Student: The target is a bacterial 4-hydroxythreonine-4-phosphate dehydrogenase. Its site combines an exposed strand, a loop and a helix face.

Target sequence: MGMLMCAETTALGGPLRVLLATTHVALRAVPDALTPDLLVDQTRLLVRELARGWRLERPRVALCALNPHASDGGLFGDEEARVYGPALERLAAEGIDAAGPLPADTVFSRAVRGEFDAVVAPYHDVGMAAFKTAAFGRGVNVTLGLPFVRTSPDHGTAFDLAGSGRADPSSMLEALRLAVRLARAHASP

Starting minibinder: SNNSVVVFSLDVVAAMDDAGEVRLRMFADYAYRGDEGVRDARLANARAQVQAIFDRLIREALQ

Predicted starting complex, target first:
């Protein structure tokens, strides 16, 4: 299964789609969890689901680096060479349009501007910080790899009984719209 | 009480039925913080309001 954060429009104009390669684990556990197999399997799932649900036949995917400046030639860690290198070779051999590893401080703005259809984030907070900033309350969590469509708003909704009593409808509506779109796509070759 | 809050989260499940129509289902979990004397009334009101919003938004999403 995969956790994909989607905003089909953002305040910056373009869509932003972020797959969280690792999710609810301690930050210090991320380097050990982030293996070449994990990156390949998650990126394969992402590409398949983008083709099936979004009709992106050859989606352009960016792999967000783990370390600052994508390790800067190994100065700031070895995961880019040791993990990302082999993963990207395997993805290229399968004909998957994957670029990276790309520094976290620029990859998300490049995606929002239309250079990539999705970004694979190595851990939860690097992906979520960028995503929530750009989505600005309209984010949708999509569970990939299920035999049915599952979406949810990217946050819980508070209902203040002393106030107007209104729930925030924007993320609810976006979750419903995306669920309809994906269900229709799954039923149609 | 003015300090009462109902918090909820939603999951949406969708699939196509045999007639080619999209079927949507909502699952909601509710939590209450505040005066226990009004808890049941506040939760019932929140459920009704969330359901009404969901029913309206479902029609918009299918169009």
């Amino acid at each position: 299964m995969g956790m994909l954060m989607c905003a089909e429009t953002t305040a910056l104009g373009g869509p932003l789609r972020v797959l969280l390669a690792t999710t609810h684990v301690a930050l210090r556990a991320v380097p050990d969890a982030l293996t070449p197999d994990l990156l390949v399997d998650q990126t394969r799932l992402l590409v398949r689901e983008l083709a099936r649900g979004w009709r992106l036949e050859r989606p352009r995917v960016a792999l967000c680096a783990l370390n600052p400046h994508a390790s800067d030639g190994g100065l700031f860690g070895d995961e880019e060479a040791r993990v990302y290198g082999p993963a990207l070779e395997r993805l290229a051999a399968e004909g998957i349009d994957a670029a990276g590893p790309l520094p976290a401080d620029t990859v998300f703005s490049r995606a929002v501007r239309g250079e990539f259809d999705a970004v694979v984030a190595p851990y939860h907070d690097v992906g979520m910080a960028a995503f929530k900033t750009a989505a600005f309350g309209r984010g949708v969590n999509v569970t990939l790899g299920l035999p049915f469509v599952r979406t949810s708003p990217d946050h819980g909704t508070a209902f203040d009984l002393a106030g107007s009593g209104r729930a925030d409808p924007s993320s609810m509506l976006e979750a419903l719209r995306l669920a309809v779109r994906l269900a229709r796509a799954h039923a149609s070759p | 009480s003015n300090n009462s809050v109902v918090v909820f989260s939603l999951d949406v499940v969708a699939a196509m039925d045999d007639a080619g129509e999209v079927r949507l289902r909502m699952f909601a979990d509710y939590a209450y913080r505040g005066d226990e004397g009004v808890r049941d009334a506040r939760l019932a009101n929140a459920r009704a309001q969330v359901q009404a919003i969901f029913d309206r938004l479902i029609r918009e999403a299918l169009q």

Tutor: All structures and outcomes here come from a prediction model, so real binding may differ. The binder's first strand pairs with target Val149, Thr151, Thr157 and Phe159, while its second strand and helix cover the target helix from Met172 to Arg184. Each variant is built on and compared with the template, the best design so far.

Student: What about asparagine 2 to glycine, serine 4 to methionine and alanine 14 to glycine?

Tutor: Together they are expected to hurt. Gly14 keeps its backbone hydrogen bond to target Val149 but lacks the methyl that rests on Ala179. Gly2 and Met4 make little contact, and the pairing with the target loop slips by one residue. Glycine may loosen the strand, though no replacement is isolated.

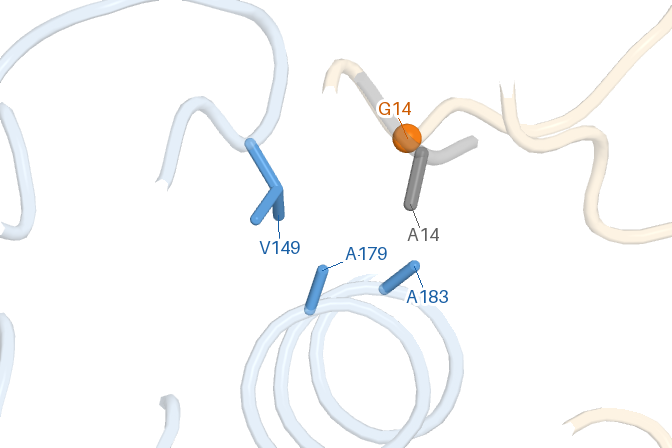
Alanine 14 to glycine, with the old side chain gray, the new residue orange, and target Val149, Ala179 and Ala183 blue. Throughout, dashed lines are the polar contacts of just the one model drawn; the text follows the consensus of the predictions, so the two can differ.

Student: And phenylalanine 8 to tyrosine, alanine 14 to isoleucine and isoleucine 58 to glycine?

Tutor: That variant scores below the template. Ile14 adds contacts with target Val180 and Ala183, but Tyr8 loses the hydrogen bond to target Thr157 and the packing against Ala167 and Met172. Position 58 stays marginal, although glycine could weaken the binder's helix.

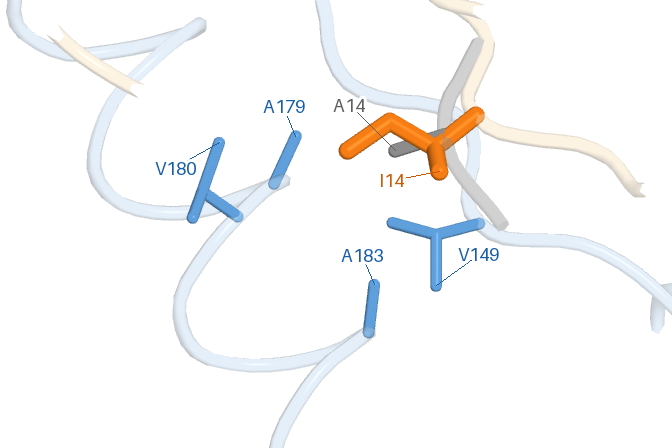
Alanine 14 to isoleucine, with target Val149, Ala179, Val180 and Ala183.

Student: Isoleucine 53 to methionine?

Tutor: It is predicted to be harmless. Met53 still meets target Met172 and also reaches Phe159, without an evident benefit, so the template stays.

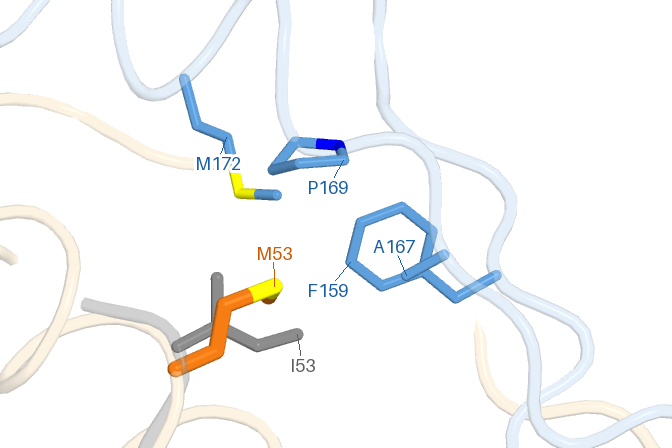
Isoleucine 53 to methionine, with target Phe159, Ala167, Pro169 and Met172.

Student: How about aspartate 11 to proline, alanine 14 to leucine and methionine 16 to isoleucine?

Tutor: These are expected to hurt badly. The binder cannot be placed reliably, so its new contacts are unknown. Proline cannot keep Asp11's salt bridge to target Arg150 and generally disrupts strands, while leucine may crowd the space beside target Ala179.

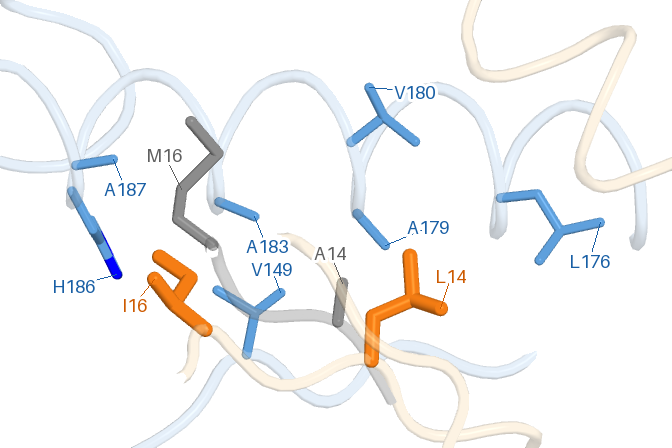
Alanine 14 to leucine and methionine 16 to isoleucine, with target residues including Val149, Ala179, Ala183 and Ala187.

Student: Methionine 16 to valine?

Tutor: It scores level with the template and is not kept. Val16 holds target Ala183 and Ala187 but lets go of Arg184, suggesting that this contact is dispensable.

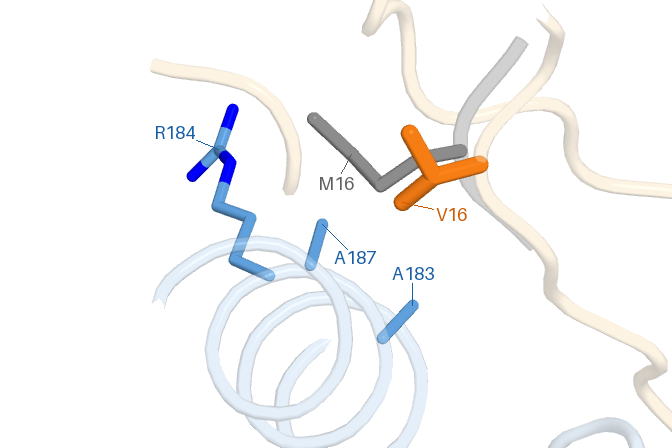
Methionine 16 to valine, with target Ala183, Arg184 and Ala187.

Student: What of serine 4 to methionine, alanine 14 to leucine and valine 22 to methionine?

Tutor: The set is predicted to be very harmful, leaving no trustworthy arrangement of the complex. In the template, Ala14 sits against target Ala179, and Val22 against target Val180, Ala183 and Arg184, where larger side chains may not fit. Both severe drops so far include Leu14, which is suggestive but not proof.

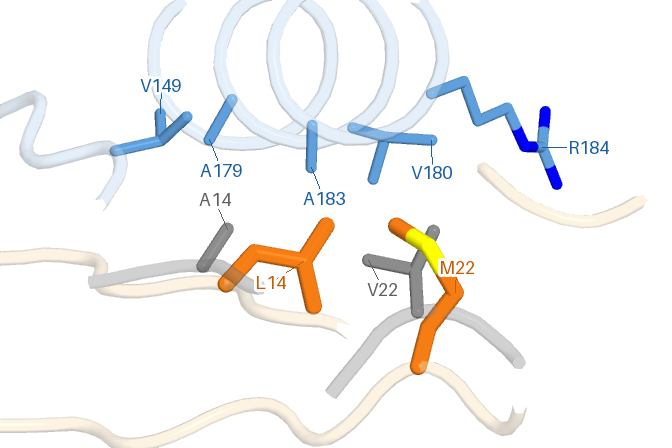
Alanine 14 to leucine and valine 22 to methionine, with target Val149, Ala179, Val180, Ala183 and Arg184.

Student: Methionine 16 to leucine?

Tutor: No real change is expected, and Met16 stays. Leu16 retains target Ala187 while giving up Ala183 and Arg184, so this position seems tolerant of different hydrophobic shapes.

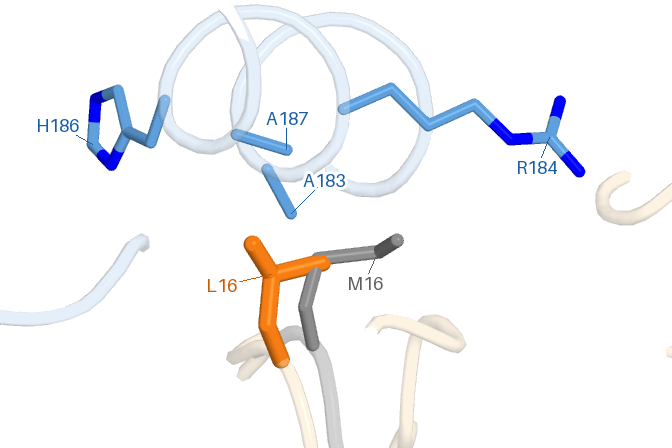
Methionine 16 to leucine, with target Ala183, Arg184, His186 and Ala187.

Student: Serine 4 to threonine?

Tutor: This is predicted to be harmless, and the template stands. Ser4 only grazes the target loop, whereas Thr4 rests on its Ala162. Backbone bonds to target Thr157 and Phe159 disappear, perhaps offsetting that gain, or perhaps mattering little.

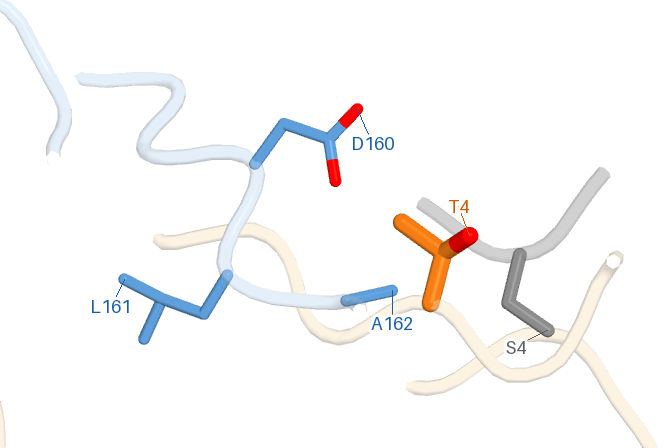
Serine 4 to threonine, with target Asp160, Leu161 and Ala162.

Student: Valine 6 to tyrosine?

Tutor: It scores about the same and is not adopted. Tyr6 loses the backbone bond to target Phe159 and the packing on Leu161, hinting that this stretch of pairing contributes little.

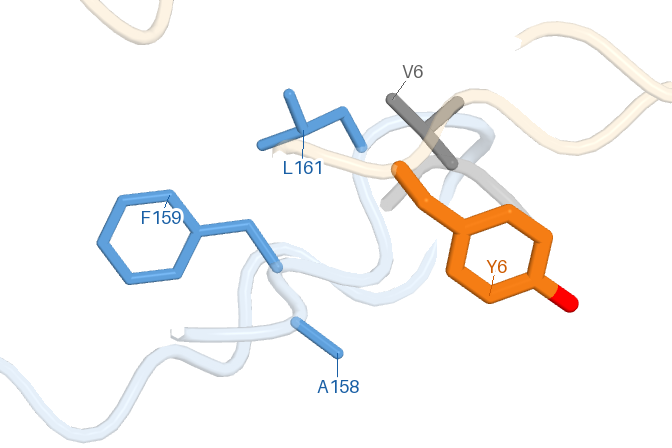
Valine 6 to tyrosine, with target Ala158, Phe159 and Leu161.

Student: Phenylalanine 8 to methionine?

Tutor: That is expected to help, and Met8 enters the template. It preserves the backbone bond to target Thr157 and the contact with Met172, trading packing on Thr157 and Ala167 for Phe159. Binder Val7 also gains target Gly156. A flexible chain may fit between loop and helix more easily than a rigid ring.

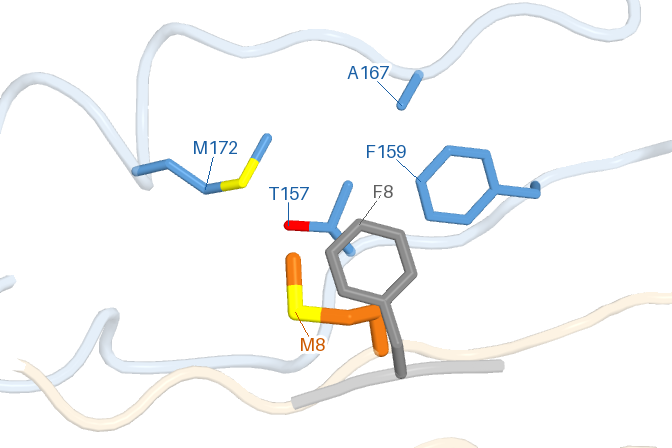
Phenylalanine 8 to methionine, with target Thr157, Phe159, Ala167 and Met172.

Student: And serine 4 to isoleucine, valine 5 to leucine and arginine 42 to leucine?

Tutor: The variant scores far below the template. Ile4 has no lasting contact, position 5 leaves target Ala158, and position 42 leaves target Leu161. Backbone bonds to target Thr157 and Phe159 also go, but their loss is tolerated in the Thr4 variant, so the contacts do not fully explain the drop.

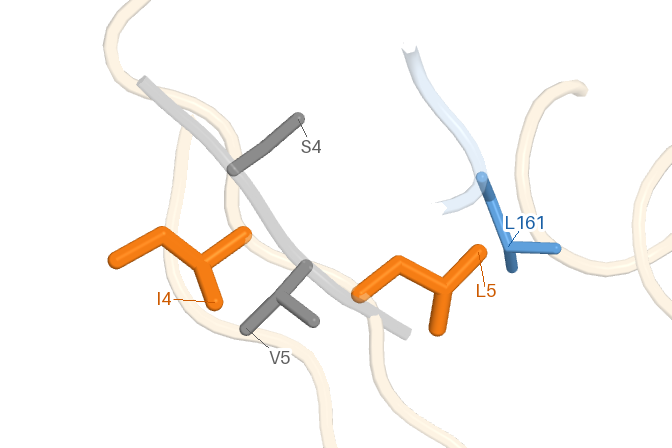
Valine 5 to leucine and serine 4 to isoleucine, with target Leu161 and the old binder laid onto the new pose.

Student: What about methionine 8 to threonine, valine 12 to isoleucine and methionine 16 to valine?

Tutor: They are predicted to be very helpful, and all three join the template. Ile12 keeps the backbone bond to target Thr151 and the packing on Leu176, and its extra carbon reaches Ala175, plausibly filling a hydrophobic gap. Thr8 merely brushes target Thr157, giving up Met8's contacts, while binder Val7 now lies against target Thr157 and Phe159. Val16 again drops target Arg184. It is neutral alone in the starting design, which points toward the other replacements without separating them.

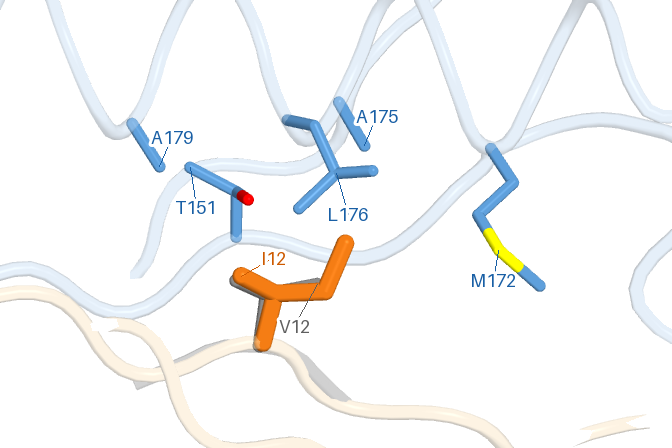
Valine 12 to isoleucine, with target Thr151, Met172, Ala175, Leu176 and Ala179.

Student: Arginine 42 to lysine, isoleucine 53 to methionine and isoleucine 58 to serine?

Tutor: This combination scores above the template and replaces it. Where Ile53 meets only target Met172, Met53 also covers target Phe159, Ala167 and Pro169. Position 42 has no stable contact before or after, and position 58 still just skims target Leu176. The broader nonpolar packing may help, but Met53 alone is neutral in the starting design, so any benefit presumably depends on its surroundings, perhaps the smaller Thr8.

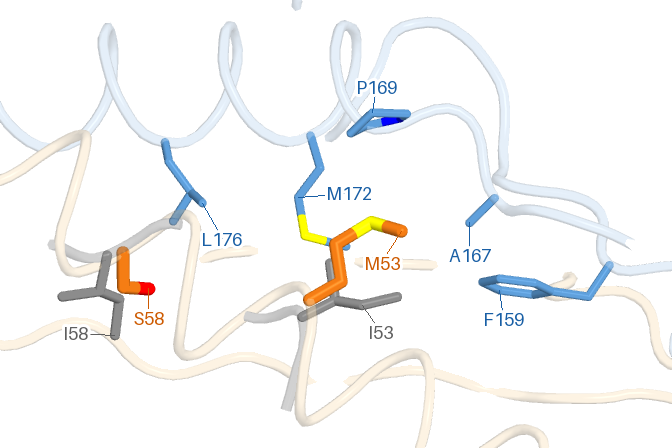
Isoleucine 53 to methionine and isoleucine 58 to serine, with target Phe159, Ala167, Pro169, Met172 and Leu176.

Student: Serine 4 to isoleucine?

Tutor: It is expected neither to help nor to hurt, so Ser4 remains. A faint touch on target Asp160 gives way to packing on Ala162, apparently too peripheral to matter.

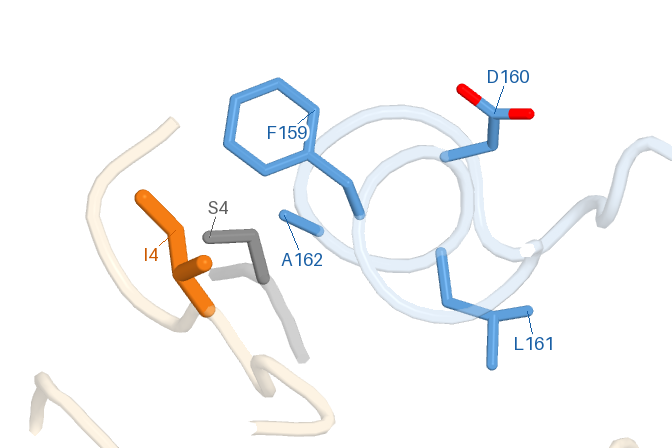
Serine 4 to isoleucine, with target Phe159, Asp160, Leu161 and Ala162.

Student: And asparagine 45 to phenylalanine, alanine 61 to glycine and leucine 62 to tyrosine?

Tutor: These are predicted to be harmful. Gly61 loses alanine's packing on target Leu176 and Arg177, and binder Glu60 loses its salt bridge to that arginine. Tyr62 keeps leucine's contacts with target Val180 and Arg184, and position 45 stays off the interface. Glycine may fray the helix end, though its effect is not isolated.

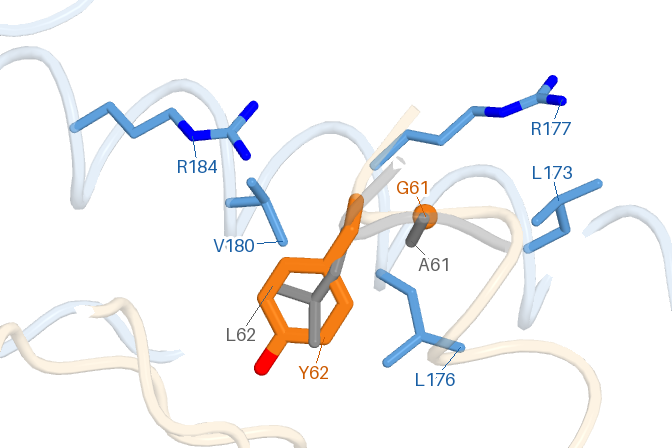
Alanine 61 to glycine and leucine 62 to tyrosine, with target Leu173, Leu176, Arg177, Val180 and Arg184.

Student: Which design is best overall?

Tutor: The one carrying Thr8, Ile12, Val16, Lys42, Met53 and Ser58. It scores far above the start, with a confidently predicted interface.

Its sequence: SNNSVVVTSLDIVAAVDDAGEVRLRMFADYAYRGDEGVRDAKLANARAQVQAMFDRLSREALQ

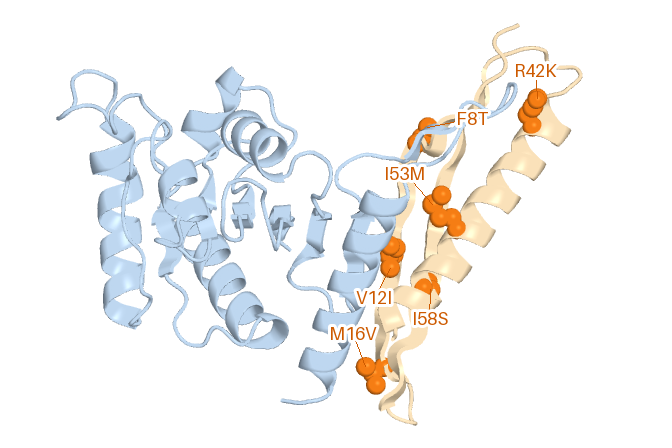
The final complex, with the target pale blue, the binder pale orange and side chains that differ from the start as orange spheres.

Student: So what does this target want from a binder?

Tutor: The predictions favor a strand whose positions 12 and 14 pair with target Thr151 and Val149, with isoleucine at 12 reaching target Ala175 and Leu176, and a small alanine at 14 facing target Ala179. Binder Val22, Leu24 and Leu62 cover target Val180, while position 16 accepts methionine, valine or leucine.

On the binder's helix, they favor hydrophobic Met53, Phe54 and Leu57 around target Met172, with acidic Glu60 and compact Ala61 beside target Arg177. Position 8 does better with methionine than phenylalanine, and threonine works in combination. Backbone pairing with the target loop seems negotiable.

They disfavor variants with glycine or bulk at 14, proline at 11, tyrosine at 8, methionine at 22, glycine in the helix, or larger hydrophobics at 4 and 5 together with Leu42. Each of those warnings comes from combined replacements, so individual blame remains uncertain.